Engineer: A phenylalanine on a strand, beside a loop isoleucine, marks this site on the target, a DNA mismatch repair protein MutS-like N-terminal domain-containing protein from Bacillota.

The target sequence is: MSKLLIQYEELKKKNSKKIYIFKVGIFYNILNEDARLVSKEIGLKLTDLSPELIKCGFPLSALEKYTNLLSEHHIEFEVVSNPASSPQNTSYDNIIKEIQGLDLNNTTCKEAFDILYNIQQKIKNIQ

The starting minibinder is: QSDEERRAMYARRLREIAAILAEERGELSPRIADLIDELVDDFIDNVNEDDLEDEELFYSIAREILEEALRRA

What holds them together?

Analyst: All structures and binding effects here are computed estimates, with no experiment behind them. Binder F43 lies across a hydrophobic patch formed by that phenylalanine, target F27, with I26 and P59. Nearby, binder D51 meets target K65 and Y66, while binder helix 4 runs past target L60 and S61.

Engineer: The first trial is the binder swap V47T. How does it fare?

Analyst: It comes out behind in the prediction. This loop valine rests on target F27 and P59, and the variant cannot be placed reliably. Threonine trades a methyl for a hydroxyl, which may suit the patch less well in this design.

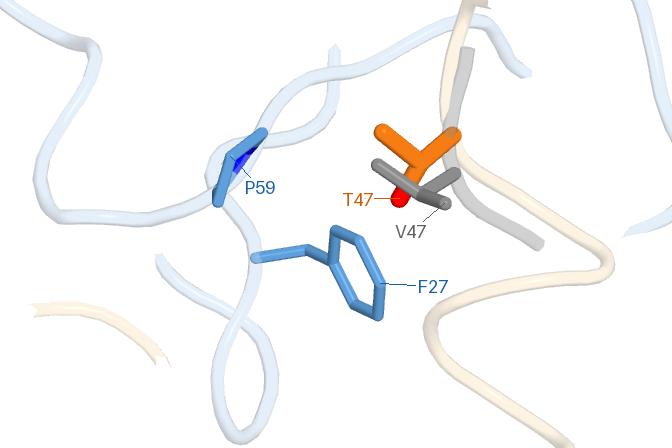
Binder V47T near target F27 and P59, with the old side chain gray, the new one orange and target residues blue. Here and below, any dashes link polar atoms that lie close in one sampled model; the text goes by what most predictions agree on, which may be fewer bonds.

Engineer: What about E68D, in helix 4?

Analyst: The prediction is essentially unchanged, so the starting design remains the reference, our best so far. Either acid touches target I26. Binder L57 and I61 gain contacts with target A62 and P59 respectively, without evident benefit.

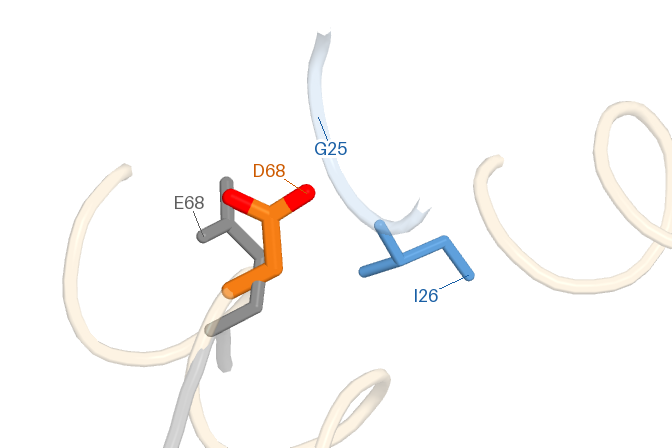
Binder E68D beside target G25 and I26.

Engineer: And L39Y, in helix 2?

Analyst: That is predicted to bind more tightly and becomes the reference. Leucine only grazes target I26, whereas tyrosine settles against it, probably because the ring reaches farther. Binder I61 also meets target P59, and binder E68 forms a salt bridge with target K23.

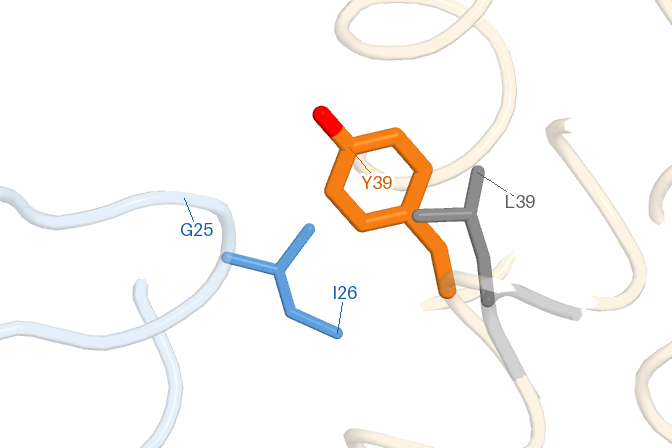
Binder L39Y with target G25 and I26.

Engineer: How do E64L and R71K do together?

Analyst: The pair is expected to be a weaker binder. In the reference, binder E64 leans on target L60, and binder R71 sits near the like-charged target K23. Lysine keeps that charge, while leucine removes an acid. With no dependable pose, neither swap can be singled out.

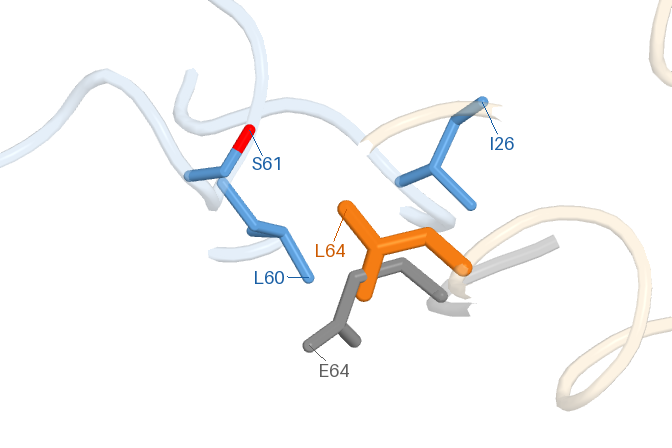
Binder E64L near target I26, L60 and S61.

Engineer: What happens with V47F plus D51F?

Analyst: They fall behind in the prediction, and the binder's placement is uncertain. Binder V47 only brushes target F27 and P59, but D51, in helix 3, makes a salt bridge to target K65 and a hydrogen bond to Y66. Phenylalanine can do neither, though crowding at position 47 could also contribute.

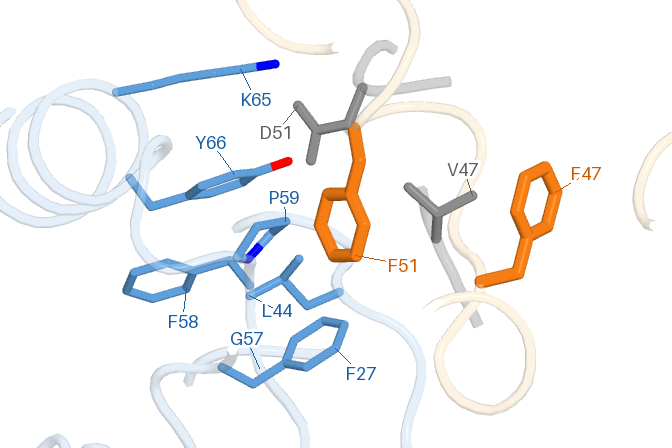
Binder D51F and V47F amid target residues including F27, P59, K65 and Y66.

Engineer: And D51P alone?

Analyst: It is predicted to bind far more weakly, with no convincing pose. Proline also gives up the bonds to target K65 and Y66, and may distort the helix besides. Both replacements are consistent with a need for the carboxylate.

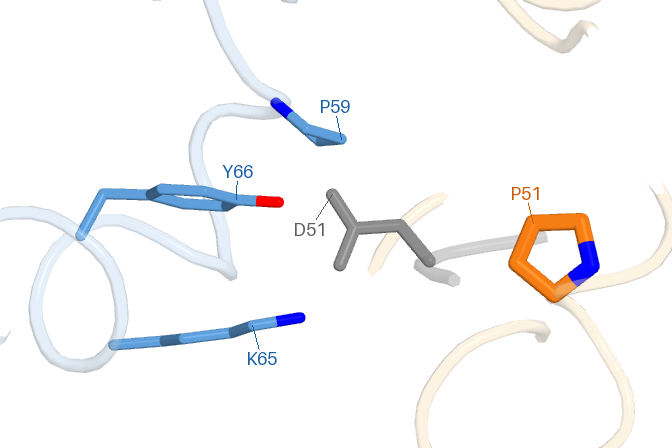
Binder D51P, laid onto the earlier design's pose, near target P59, K65 and Y66.

Engineer: What does F43I do, in helix 2?

Analyst: It comes out far ahead in the prediction and is the new reference. Phenylalanine touches target I26, F27 and P59, while isoleucine keeps I26 and F27. Binder D42 and V47 now rest on target F27, and binder D45 gains a backbone hydrogen bond with target K45.

Binder N48 loses its hydrogen bond to the target G57 backbone, binder I65 eases off target I26, and binder E68 loses its salt bridge to target K23. The smaller, branched side chain may let the helix seat better, outweighing those losses.

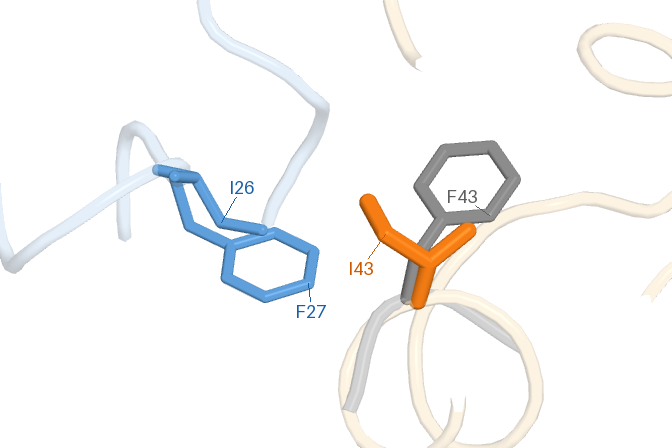
Binder F43I with target I26 and F27, the old binder laid onto the new pose.

Engineer: How about V47I with S60R?

Analyst: Weaker binding is predicted. Binder position 47 keeps target P59 but loses F27, while the new arginine lies against target S61, which serine hardly reaches. The lost ring contact might matter, but the swaps are not separated.

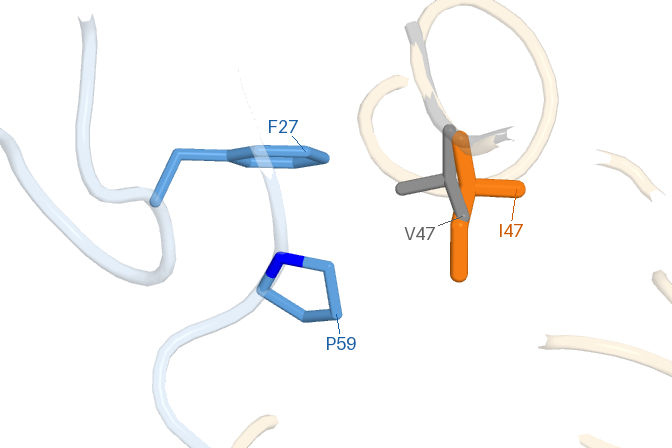
Binder V47I beside target F27 and P59.

Engineer: And A73V, at the binder's end?

Analyst: It comes out level in the prediction and is not kept. Neither residue holds a steady contact with the target, so the extra bulk presumably has nothing to meet.

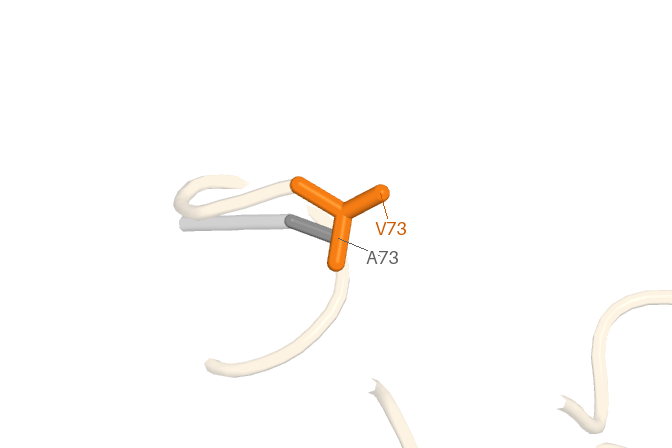
Binder A73V, the old binder laid onto the new pose, with no target residue close enough to draw.

Engineer: Where does D45W land?

Analyst: Behind the reference in the prediction. The backbone hydrogen bond between this helix 2 position and target K45 survives, so the contacts don't explain it. Losing a negative charge near a lysine is one possibility.

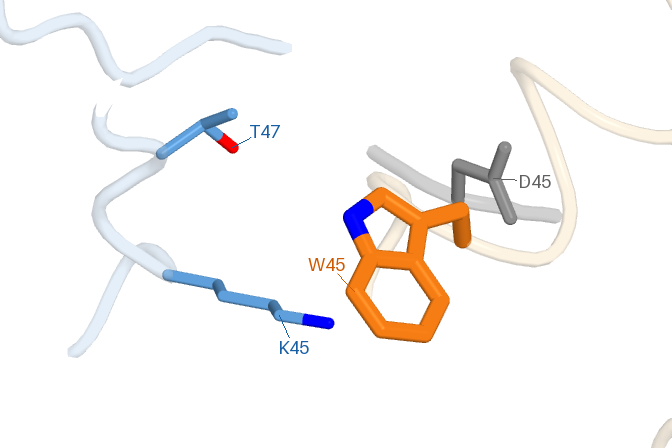
Binder D45W near target K45 and T47.

Engineer: What about E68N?

Analyst: This variant is expected to be a weaker binder. Glutamate touches target G25 and I26, and asparagine only I26. Since the similarly short aspartate is tolerated in the starting design, charge may matter more than length, although the backgrounds differ.

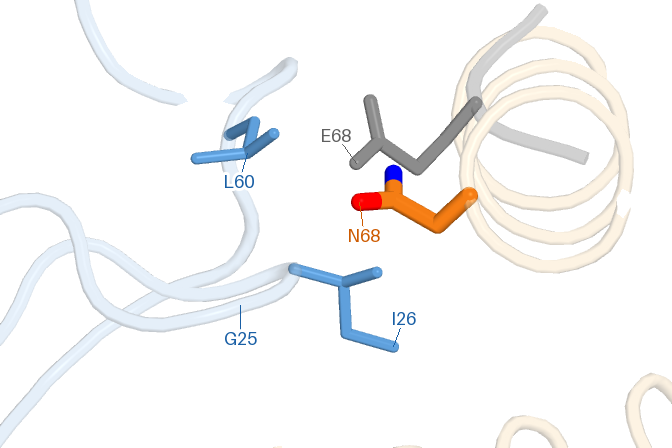
Binder E68N with target G25, I26 and L60.

Engineer: How does E64Y compare?

Analyst: It lands far behind in the prediction. Tyrosine keeps glutamate's contact with target L60 and adds S61, so touching more is not enough. A bulky, neutral ring may fit poorly against this loop.

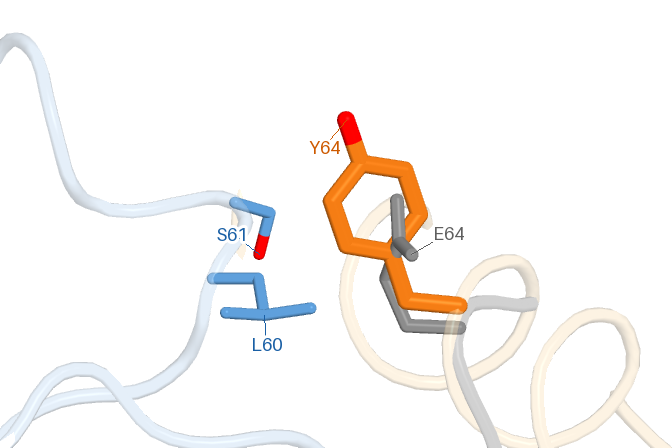
Binder E64Y beside target L60 and S61.

Engineer: And D42W, in helix 2?

Analyst: It is predicted to bind much more weakly. Aspartate rests on target F27. Tryptophan reaches I26 as well, but the backbone hydrogen bond between binder D45 and target K45 disappears. The large ring may push the helix out of position.

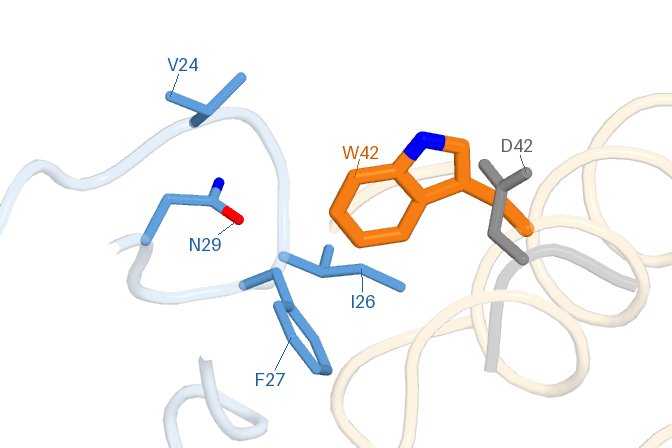
Binder D42W among target V24, I26, F27 and N29.

Engineer: What comes of R72Y, late in helix 4?

Analyst: Predicted binding stays about the same, and so does the reference. Arginine has no lasting partner, while tyrosine reaches target P87. That peripheral contact seems to add little.

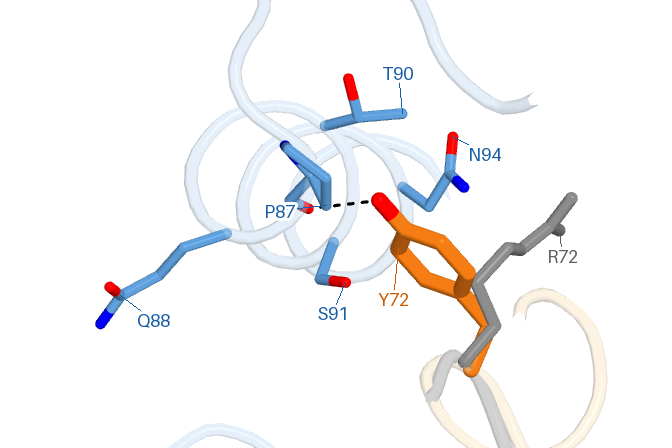
Binder R72Y near target P87 and Q88, the old binder laid onto the new pose.

Engineer: And A73L?

Analyst: The prediction shows no real difference. Like alanine and valine, leucine at this terminal position finds no steady hold on the target, and it is not kept.

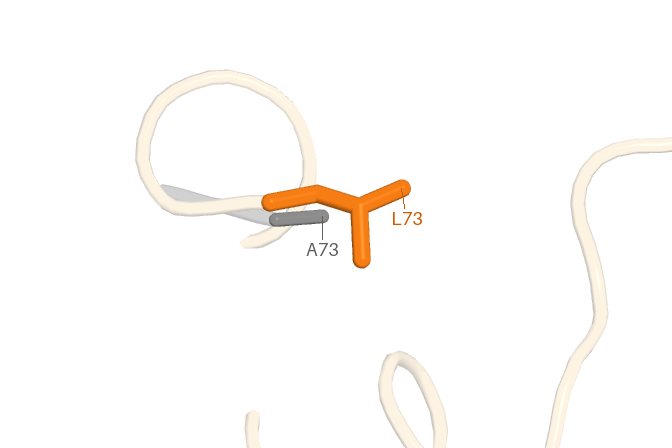
Binder A73L, the old binder laid onto the new pose, with no target residue within drawing range.

Engineer: How do N46V and I65W fare as a pair?

Analyst: They are expected to make a far weaker binder, with no trustworthy pose. Binder N46, in helix 2, touches target F27 and hydrogen bonds to target T47 and K55, bonds that a valine side chain cannot make. Binder I65, in helix 4, just skims target I26, and tryptophan might crowd it. Either swap could be responsible.

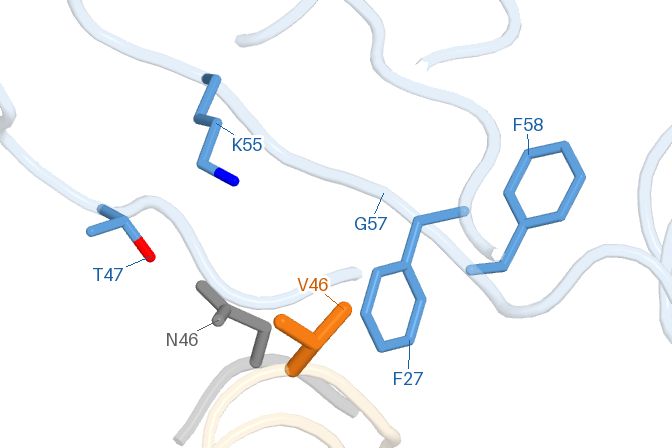
Binder N46V near target F27, T47, K55, G57 and F58.

Engineer: What about E64D?

Analyst: Tighter binding is predicted, and it becomes the reference. Glutamate lies against target L60, whereas aspartate hydrogen bonds to target S61. The shorter side chain probably places its carboxylate where the loop can bond to it, something neither the leucine nor the tyrosine tried here offers.

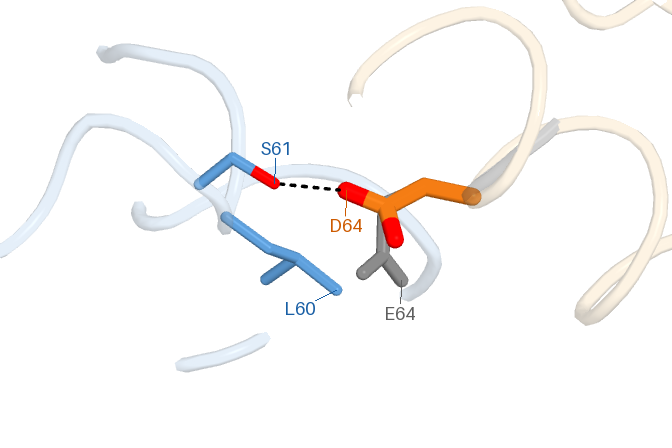
Binder E64D with target L60 and S61, the old binder laid onto the new pose.

Engineer: And I61L, in the same helix?

Analyst: It comes out behind in the prediction. Both isomers touch target P59, so the contacts leave this unexplained. Isoleucine's branching nearer the backbone may fit the proline better.

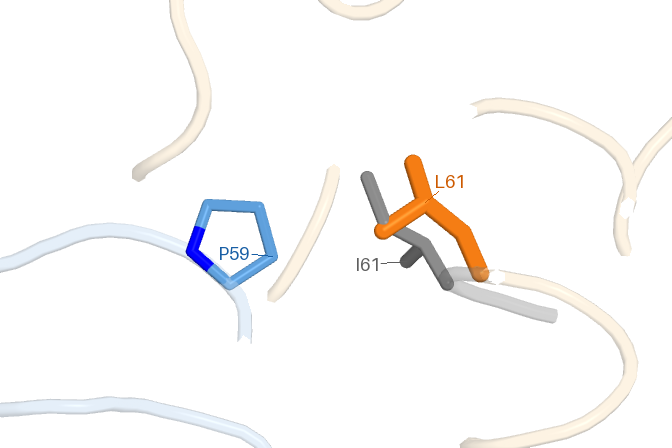
Binder I61L against target P59.

Engineer: What do D37A and V47T do together?

Analyst: The pair comes out ahead in the prediction and is carried forward. Binder position 37, in helix 2, has no steady target contact either way, though alanine generally favors helices. Threonine keeps target P59 and lets go of F27, while binder I43 now reaches P59.

V47T alone is behind in the starting design, so either the intervening swaps change what suits it or D37A compensates. This trial cannot tell which.

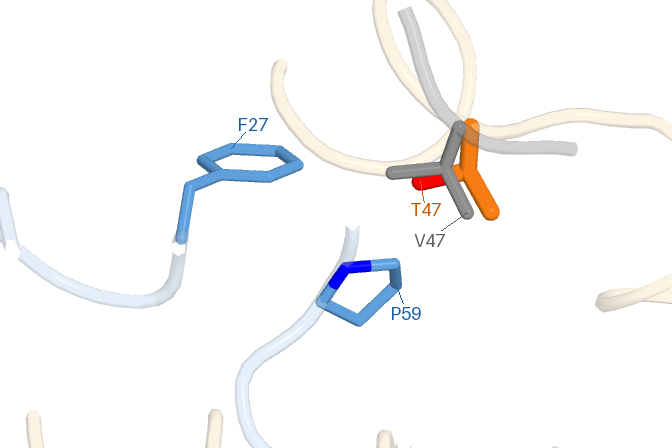
Binder V47T with target F27 and P59.

Engineer: Which design is best overall?

Analyst: That one, carrying D37A, L39Y, F43I, V47T and E64D. It is predicted to bind far more tightly than the start, with a confidently modeled interface.

Its sequence is: QSDEERRAMYARRLREIAAILAEERGELSPRIADLIAEYVDDIIDNTNEDDLEDEELFYSIARDILEEALRRA

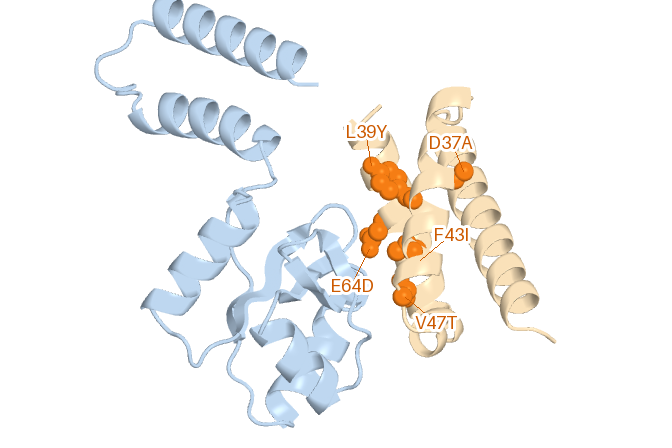
The final complex, with the target pale blue, the binder pale orange and side chains that differ from the start as orange spheres.

Engineer: So what does this target want from a binder?

Analyst: The predictions favor closely fitted cover for target I26, F27 and P59: isoleucine at binder positions 43 and 61, tyrosine at 39, and a small branched residue at 47, depending on its surroundings.

Around that patch they favor short polar side chains. Binder D51 serves target K65 and Y66, and binder D64 bonds to the side chain and backbone of target S61. Binder N46 bonds to target K55, though its role is never isolated. Acids are also preferred at binder positions 42, 45 and 68.

They disfavor large aromatics at binder positions 42, 45 and 64, phenylalanine at 43 and proline at 51, while the swaps at 72 and 73 make little predicted difference.